# Editing an antibody Fv against a Brevibacterium DUF6941 protein

The target was a DUF6941 family protein from Brevibacterium. Its binding site consisted mainly of β-strands, which offered hydrophobic side chains and accessible backbone, together with adjoining loops.

Target sequence: MAELDYAYLADYATVSEGKITAVGASFTHMFTPSLPSQSNFSIAGRIRVMEQENPPEISIDVRAEKSQQHMEINGQIHPSPASIVYDGKVGILFTLEVSMEMKHAELVTVDISLGGEKQRRLAFELTTQPREAEAN

Starting Fv: VH: EVQLVESGAEVKKPGASVKVSCKASGYTVTYDYFTWVRQAPGQGLEWMGWIYPKSGDTNYAQRLQGRVTMTTDTSTSTAYMELRSLRSDDTAVYYCARQIPIEGSINLSAFDPWGQGTLVTVSS VL: DIQMTQSPSSLSASVGDRVTITCRASQSVSRYLNWYQQKPGKAPKLLISAASRLQSGVPSRFSGSGSGTDFTLTISSLQPDDFATYYCQQGIFERTTFGQGTKLEIK

This is the structural model for those sequences.
């Protein structure tokens, strides 16, 4: 069965020659000096499928409820020519670049599903103040 | 070298059907989508649908649902598009193309290469 | 389905001119937009993928930009070989769509 090996947020991520290049990877906090603002980020990850298996449909659902923003992408991804088999499976890399208008400071969620089954929730907090200042 | 070669031009009457073939060479057809795009004389490109050869899954443009059937024969590396109940406004050049995913992208697919196009003329 | 609207529908320009063609999507396609060039009597040819990625062999005078709903194709210094019709295409959704085309004529 297909499985989600890992996924993370990044300021930027792309796939080239079977590798993810990511900048500012694995964040859970984003600061903006003012609202409304345009938030740009990427989702990156890897799924593993049996070598002879069709990749399942991947779904990525990005939500900012207070800002009334929702982006949902469903589709197929395929192995890179540079992919190799290990432990009976092949890894398929993916990235999705997201650009979203934020009207409020809020938690943004990213749900990743394979074959209709939810695998992972990523999230980050968008704020207009440094995190230490908010804690005071 | 990756190539797509389409069947020859056809002249049809309204109400007939047409089946265009697209033979692929230079790659393994099982894992790449075939897409079909048509272009009426002097007009823009109209996407018709795709077929995924490994599963036989298809997705057709809404305007063509019920009139189009896409199939493949992986043993001959050939895709087929059949359009039924032809009308004069179906006169167009019909292109096949390999739809390949851009590495790492979900759904983001380029059409490359394209077949040479098949002119289908529908007239009474 | 996503509507893709190109502007202008046609234009005439001189060799050496800077030319800009725009494409607007009816809803966000992020940066997942492709550009094609089609010369008379020929099949379309992919120029740019993912809004800005030039395909191999495409002259550097071509560039693309944009994200979300608004995209541009720019030719920095028009050459005689650039006479063609240009199409944008969104590819992020299962049912892909093309813009209506922009015909570029050289004076």
């Amino acid at each position: 069965m297909a499985e989600l090996d890992y996924a993370y947020l990044a300021d930027y991520a792309t796939v080239s020659e079977g590798k993810i290049t990511a900048v500012g990877a694995s964040f859970t906090h984003m600061f903006t000096p003012s609202l409304p603002s345009q938030s740009n980020f990427s989702i990156a990850g890897r799924i593993r499928v049996m070598e002879q298996e069709n990749p399942p449909e991947i779904s990525i659902d990005v939500r900012a409820e207070k800002s009334q923003q929702h982006m949902e992408i469903n589709g197929q991804i395929h192995p890179s020519p540079a992919s190799i088999v290990y432990d009976g499976k092949v890894g398929i890399l993916f990235t999705l670049e997201v650009s979203m208008e934020m009207k409020h400071a809020e938690l943004v969620t990213v749900d990743i599903s394979l074959g209709g089954e939810k695998q992972r929730r990523l999230a980050f907090e968008l704020t207009t103040q440094p995190r230490e200042a908010e804690a005071n | 070298e990756v190539q797509l070669v389409e069947s020859g031009a056809e002249v049809k009457k309204p109400g007939a059907s047409v089946k265009v073939s697209c033979k692929a060479s230079g790659y393994t057809v099982t894992y790449d989508y075939f897409t079909w795009v048509r272009q009426a004389p002097g007009q823009g490109l109209e996407w018709m649908g795709w077929i995924y050869p490994k599963s036989g899954d298809t997705n057709y443009a809404q305007r063509l649902q019920g009139r189009v059937t896409m199939t493949t024969d992986t043993s001959t590396s050939t895709a087929y598009m059949e359009l039924r109940s032809l009308r004069s406004d179906d006169t167009a050049v019909y292109y096949c193309a390999r739809q390949i995913p851009i590495e790492g992208s979900i759904n983001l697919s380029a059409f490359d290469p394209w077949g040479q196009g098949t002119l289908v003329t529908v007239s009474s | 389905d996503i509507q893709m609207t190109q502007s202008p529908s046609s234009l005439s320009a001189s060799v050496g001119d800077r030319v800009t063609i725009t494409c607007r999507a009816s809803q966000s396609v992020s940066r997942y937009l492709n550009w094609y060039q089609q010369k008379p009597g020929k099949a379309p040819k992919l120029l740019i993928s993912a809004a800005s990625r030039l395909q191999s062999g495409v002259p550097s005078r071509f560039s693309g930009s944009g994200s979300g709903t608004d995209f541009t194709l720019t030719i920095s210094s028009l050459q005689p070989d650039d006479f063609a019709t240009y199409y944008c295409q969104q590819g992020i959704f299962e049912r892909t769509t093309f813009g209506q085309g922009t015909k570029l004529e050289i004076k």

Binder residues are marked HC (heavy chain) or LC (light chain), and numbering is sequential along each chain. All structures and effects on binding described here were computed, not measured.

In the starting model, CDR-H3 set HC Ile106 among target Ile58, Ile60, Ile73, Gly75 and Ile77, while HC Gly104 and Asn107 hydrogen-bonded to target backbone. The light chain covered target Ile73, Leu96 and Glu97. Each variant was built from and compared with the incumbent, the best design up to that point.

## HC G104Q and LC I92W

HC G104Q with LC I92W was predicted to weaken binding, and the starting design stayed. HC Gln104 packed against target Val15 but lost the glycine's backbone hydrogen bond to target Thr95. LC Trp92 kept the contact with target Ile73 and added Leu96. The lost backbone pairing may have outweighed the added packing.

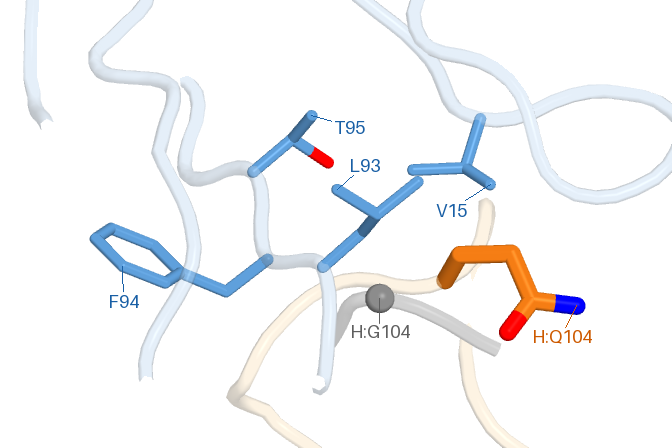
HC G104Q is shown near target Val15 and Thr95, with the old side chain gray, the new one orange and target residues blue. The close-ups each come from a single predicted structure, whose polar contacts are dashed; the description keeps to bonds found in a majority of the models.

## HC S105D and HC N107Y

The computed effect of HC S105D with HC N107Y was strongly unfavorable, and both were dropped. HC Asn107 had bonded to the backbone of target Asn74 and Gln76, whereas HC Ser105 had only grazed the surface. The variant could not be placed reliably, so a poor fit of tyrosine at a backbone-binding position was only an inference.

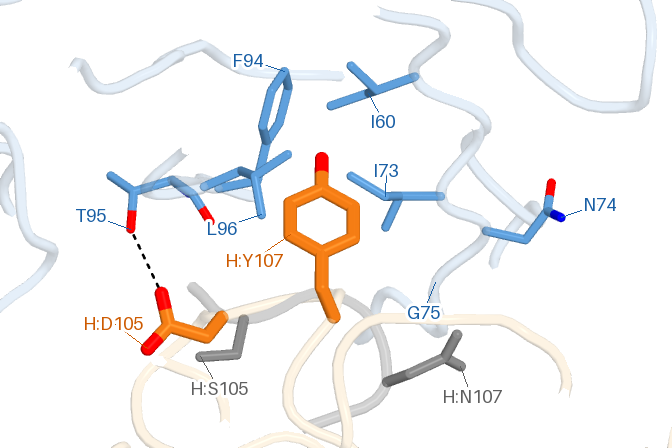
HC N107Y and S105D are shown with target Ile73, Asn74, Gly75 and Thr95.

## HC K54M and LC I92R

The variant with HC K54M and LC I92R showed a loss in predicted affinity and was set aside. Methionine could not keep the lysine's hydrogen bond to target Asn54. LC Arg92 gave up the packing on target Ile73, and neighboring CDR-L1 lost contacts with target Leu96 and Glu97. A charged side chain probably suited this largely nonpolar patch poorly.

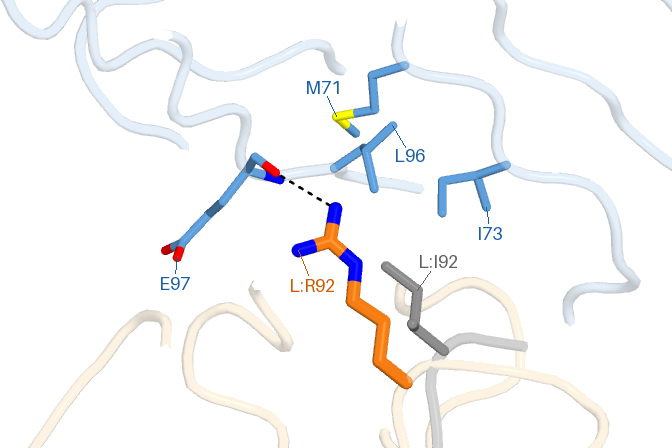
LC I92R is shown with target Met71, Ile73, Leu96 and Glu97.

## HC Y52R and LC I92F

For HC Y52R with LC I92F, predicted binding went up, and the pair entered the incumbent. Where isoleucine had packed only against target Ile73, LC Phe92 in CDR-L3 spanned Met71, Glu72 and Ile73, suggesting that a flat ring covered this strand better. HC residue 52 only brushed target Asn54 before and after. Elsewhere, HC Tyr33 gained a hydrogen bond to target His78, and LC Tyr32 settled against target Ile73.

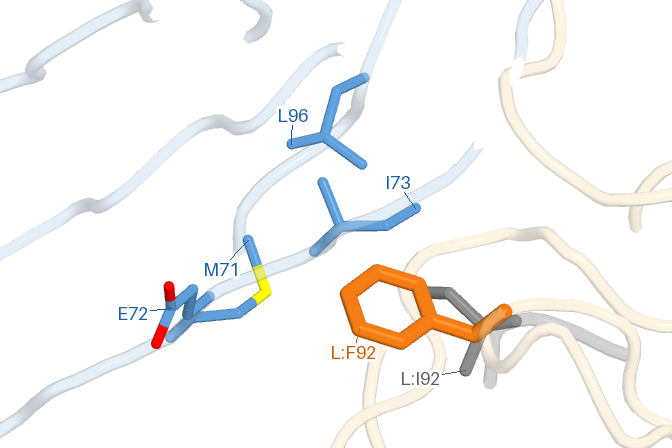
LC I92F is shown with target Met71, Glu72, Ile73 and Leu96.

## HC N107D and LC R31Q

The modelled affinity of the HC N107D, LC R31Q variant sank far below that of the incumbent, which remained. HC Asp107 paired with target Gln76 through its backbone but lost the bond to the Asn74 backbone, plausibly because aspartate lacks the amide's hydrogen-bond donor. LC Gln31 exchanged a salt bridge with target Glu97 for hydrogen bonds to target backbone. HC Tyr33 also left target His78.

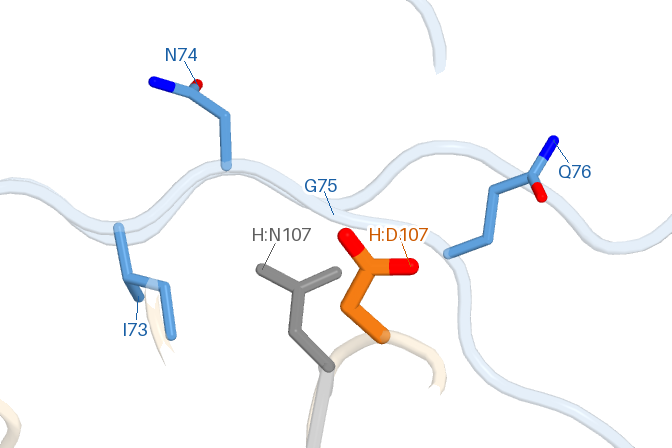
HC N107D is shown with target Ile73, Asn74, Gly75 and Gln76.

## HC I106Y and LC Y32R

With HC I106Y and LC Y32R, the binder's predicted hold loosened sharply, and neither edit was kept. Both original residues had packed against target Ile73, with HC Ile106 also reaching target Ile58 and Ile60. No dependable structure emerged, but a bulky phenol and a new charge may both have been difficult for this hydrophobic surface to accept.

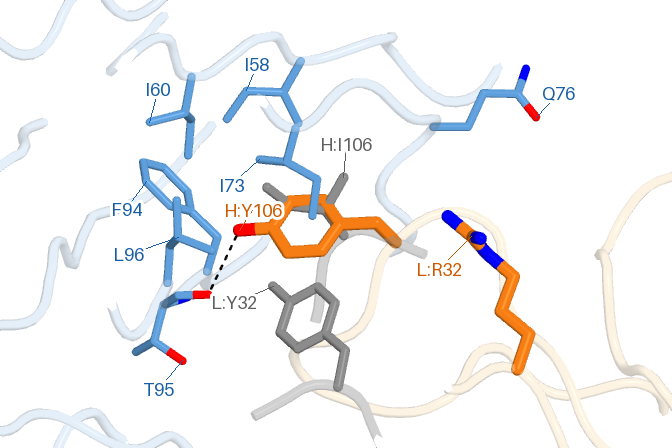
HC I106Y and LC Y32R are shown with target Ile58, Ile60, Ile73 and Leu96.

## LC S30G and LC F92R

LC S30G with LC F92R was predicted to bind far more weakly and was discarded. The edits removed a serine that had bonded to the backbone of target Glu97 and the ring that had covered target Met71 to Ile73. The resulting pose was too uncertain to show what replaced those contacts.

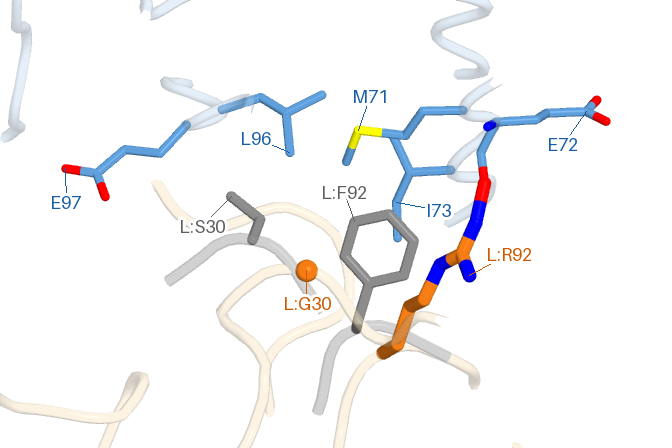
LC F92R and S30G are shown with target Met71, Ile73 and Glu97.

## LC S28N and LC R31T

The computed effect of LC S28N with LC R31T was favorable, and both were carried forward. LC Ser28 had scarcely reached target Met71, whereas the longer asparagine packed against it and bonded to the backbone of target Ser99. LC Thr31 still lay against target Glu97 but gave up the arginine's salt bridge, which therefore appeared dispensable in this setting.

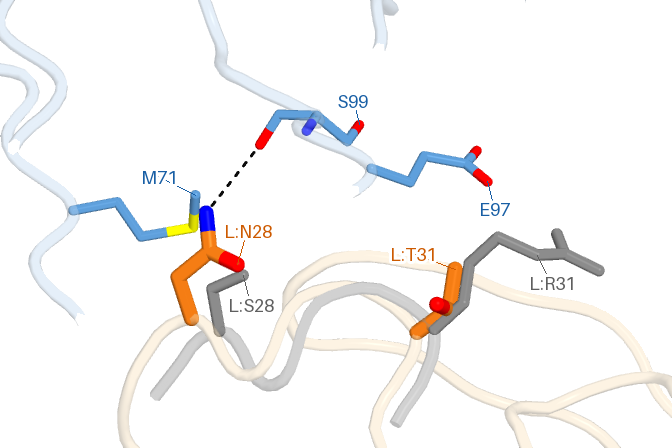
LC R31T and S28N are shown with target Met71, Glu97 and Ser99.

## HC R52Y and LC T31R

The double reversion HC R52Y and LC T31R brought a loss in predicted affinity, leaving the incumbent in place. LC Arg31 restored the salt bridge with target Glu97, but HC Tyr52 lacked even the arginine's glancing contacts, and LC Arg53 lost a hydrogen bond to target Thr14. Salt bridges often repay little of their desolvation cost, as may have happened here.

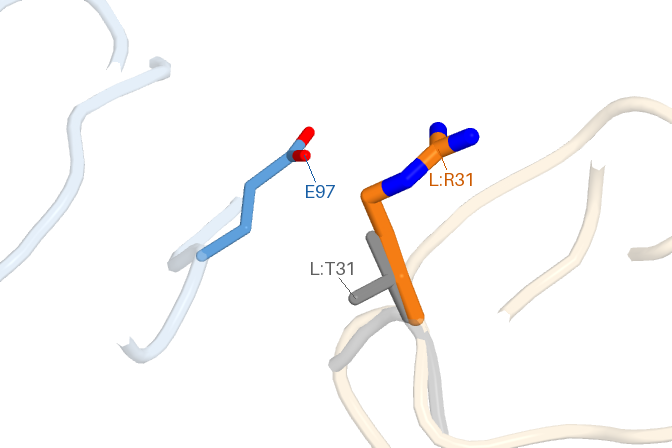
LC T31R is shown with target Glu97.

## HC R52N, HC E103F, HC S105Y and LC F92I

For HC R52N, E103F and S105Y with LC F92I, predicted binding fell steeply, and the set was rejected. HC Phe103 could not reproduce the glutamate's bonds to the backbone of target Glu17 and Gly18, HC Tyr105 found no stable partner, and LC Ile92 retained only target Ile73. The pose shifted, bringing HC Asn52 onto target Pro81 and separating HC Gly104 from target Thr95. The added rings may have displaced CDR-H3.

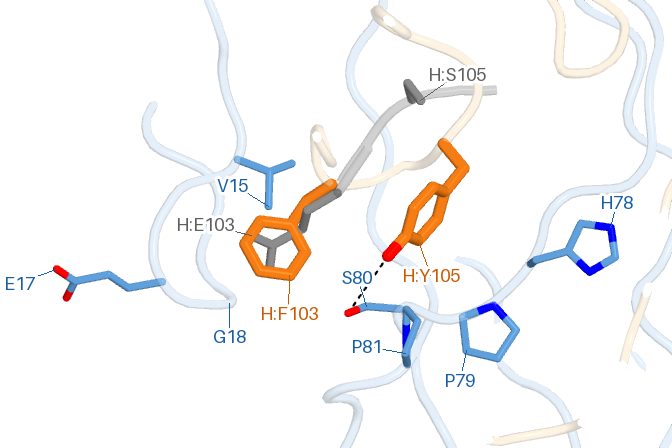
HC E103F and S105Y are shown with target Val15, Glu17, Gly18 and His78.

## HC I106V and LC F92I

The modelled affinity of the HC I106V, LC F92I variant dropped far below the incumbent's, and it was not retained. HC Val106 kept target Ile58 and Ile77 and met Phe94, but lost Ile60, Ile73 and Gly75. LC Ile92 lost target Met71 and Glu72. Both replacements were still hydrophobic, which suggested that reach and shape mattered too.

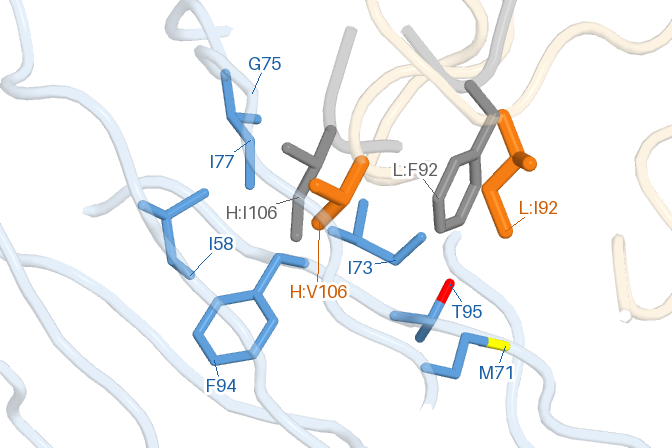
HC I106V and LC F92I are shown with target Ile58, Met71, Ile73 and Phe94.

## HC Y31N, HC R52N, LC F93Y and LC E94Y

With HC Y31N and R52N plus LC F93Y and E94Y, the predicted hold was essentially unchanged, so the incumbent stood. None of the new residues engaged the target consistently. HC Tyr31's packing on target Pro79 disappeared, as did the like-charge approach of LC Glu94 to target Glu57. The CDR-H3 backbone gained hydrogen bonds to target His78 while HC Tyr33 released it, so gains and losses may have cancelled.

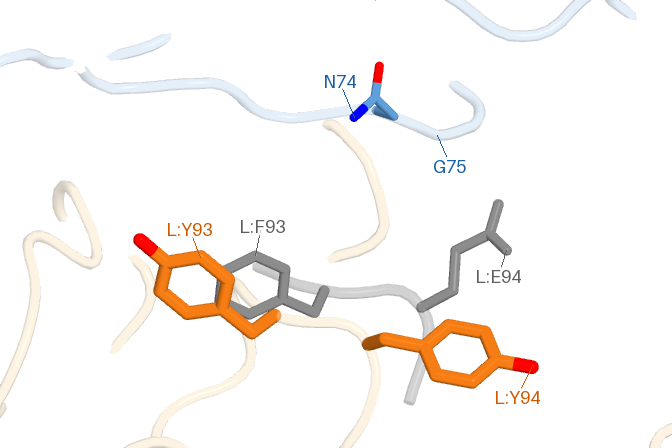
LC E94Y and F93Y are shown with target Asn74 and Gly75.

## HC P101T, HC S105T, HC N107Q and LC R53N

HC P101T, S105T and N107Q with LC R53N were predicted to weaken binding greatly, and none was kept. HC Gln107 lost the bonds to the backbone of target Asn74 and Gln76, perhaps because its extra methylene misplaced the amide. HC Thr101 lost the proline's packing on target His78, and LC Asn53 lost the bond to target Thr14. HC residue 105 remained marginal.

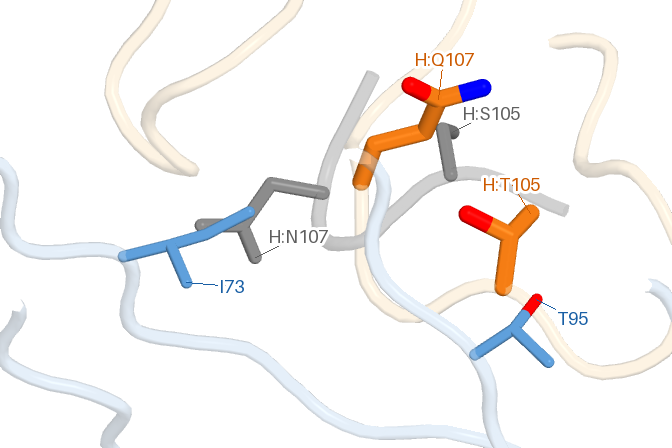
HC N107Q and S105T are shown with target Ile73 and Thr95, the old binder laid onto the new pose.

## HC Y31F and HC E103N

The computed effect of HC Y31F with HC E103N was highly unfavorable, and the incumbent continued. HC Tyr31 had rested on target Pro79, while HC Glu103 had packed against target Val15 and Ser16 and bonded to the backbone of Glu17 and Gly18. The shorter asparagine might have missed that backbone, but without a trustworthy pose the cause stayed unresolved.

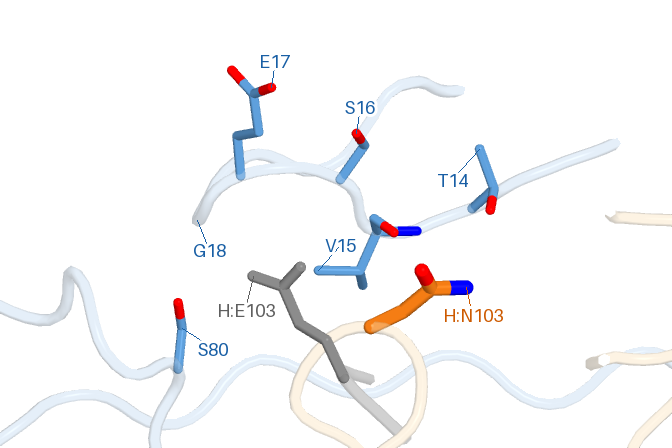
HC E103N is shown with target Val15, Ser16, Glu17 and Gly18, the variant laid onto the earlier design's pose.

## HC R52Y and LC S30G

The variant with HC R52Y and LC S30G lost predicted affinity and was not adopted. HC residue 52 skimmed target Asn54, Pro55 and His78 in both forms. The clearer change was at LC Gly30, which lacked the serine's bond to the backbone of target Glu97 and was a plausible source of the loss.

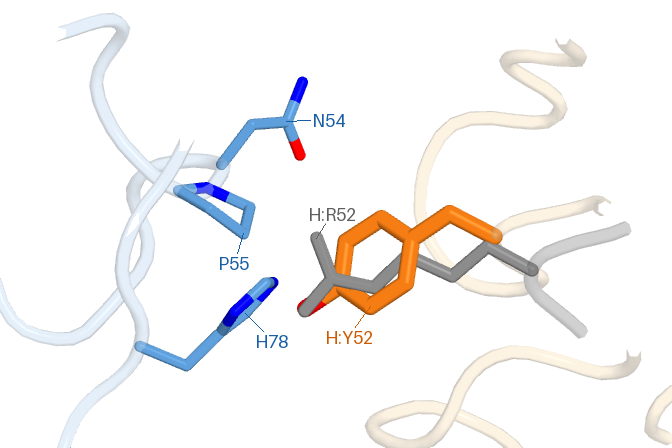
HC R52Y is shown with target Asn54, Pro55 and His78.

## HC Y31D, HC E103P, HC A110I and LC G91A

For HC Y31D, E103P and A110I with LC G91A, predicted binding rose, and the variant became the incumbent. HC Pro103 gave up the bonds to target Glu17 and Gly18, HC Asp31 left target Pro79, and HC Ile110 and LC Ala91, like their predecessors, made no lasting contact. Meanwhile, the backbone of HC Gly104, Ser105 and Asn107 gained bonds to target His78 as HC Tyr33 withdrew.

Proline may have stiffened CDR-H3 in a suitable shape. However, the same bonds had appeared in the neutral variant containing HC Y31N, so contacts alone did not explain the gain.

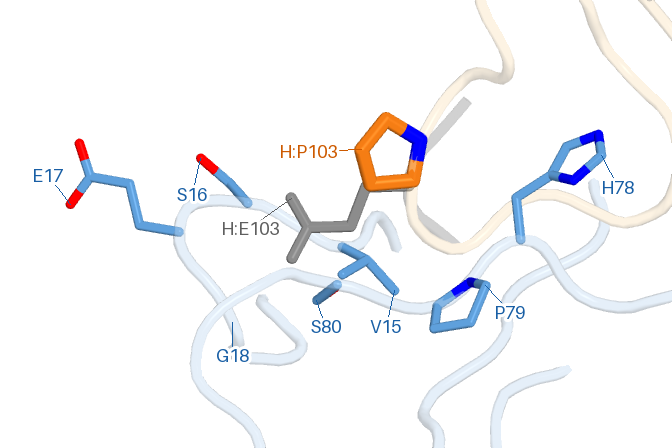
HC E103P is shown with target Val15, Glu17, Gly18, His78 and Ser80.

## The final design and what the predictions favored

The last incumbent was the best design overall and was predicted to bind far better than the start. It carried HC Y31D, Y52R, E103P and A110I, together with LC S28N, R31T, G91A and I92F.

Final Fv: VH: EVQLVESGAEVKKPGASVKVSCKASGYTVTDDYFTWVRQAPGQGLEWMGWIRPKSGDTNYAQRLQGRVTMTTDTSTSTAYMELRSLRSDDTAVYYCARQIPIPGSINLSIFDPWGQGTLVTVSS VL: DIQMTQSPSSLSASVGDRVTITCRASQNVSTYLNWYQQKPGKAPKLLISAASRLQSGVPSRFSGSGSGTDFTLTISSLQPDDFATYYCQQAFFERTTFGQGTKLEIK

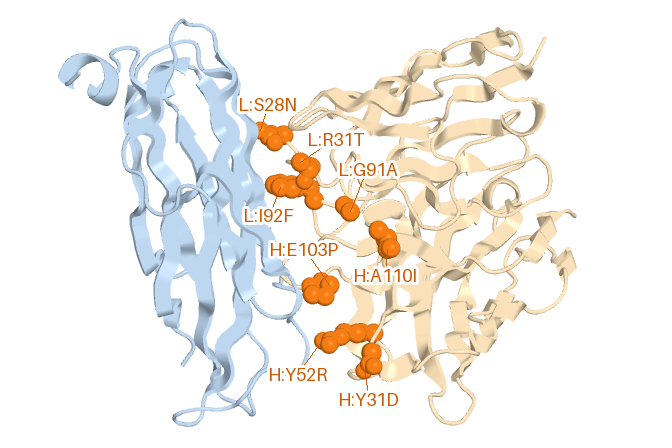
The final complex is shown with the target pale blue, the binder pale orange and side chains that differ from the start as orange spheres.

Because every variant combined edits, preferences at single positions remained inferences. The predictions favored a CDR-H3 that paired with target backbone at Gln76, His78 and Thr95, with glycine at HC 104 and asparagine at HC 107. They also favored closely fitted hydrophobic cover around target Ile73, provided by isoleucine at HC 106, phenylalanine at LC 92 and tyrosine at LC 32. Beside target Glu97 and Ser99, the compact polar set of LC Asn28, Ser30 and Thr31 was preferred, with no need for a salt bridge. At HC 103, proline belonged to the best design, whereas phenylalanine and asparagine accompanied large predicted losses.

The predictions argued against adding bulk at HC 104 or 105, resizing HC Ile106, or exchanging HC Asn107 even for its close relatives aspartate and glutamine. They likewise disfavored glycine at LC 30, a return to isoleucine at LC 92, and arginine at LC 32 or 92, where the binder met the target's hydrophobic patch.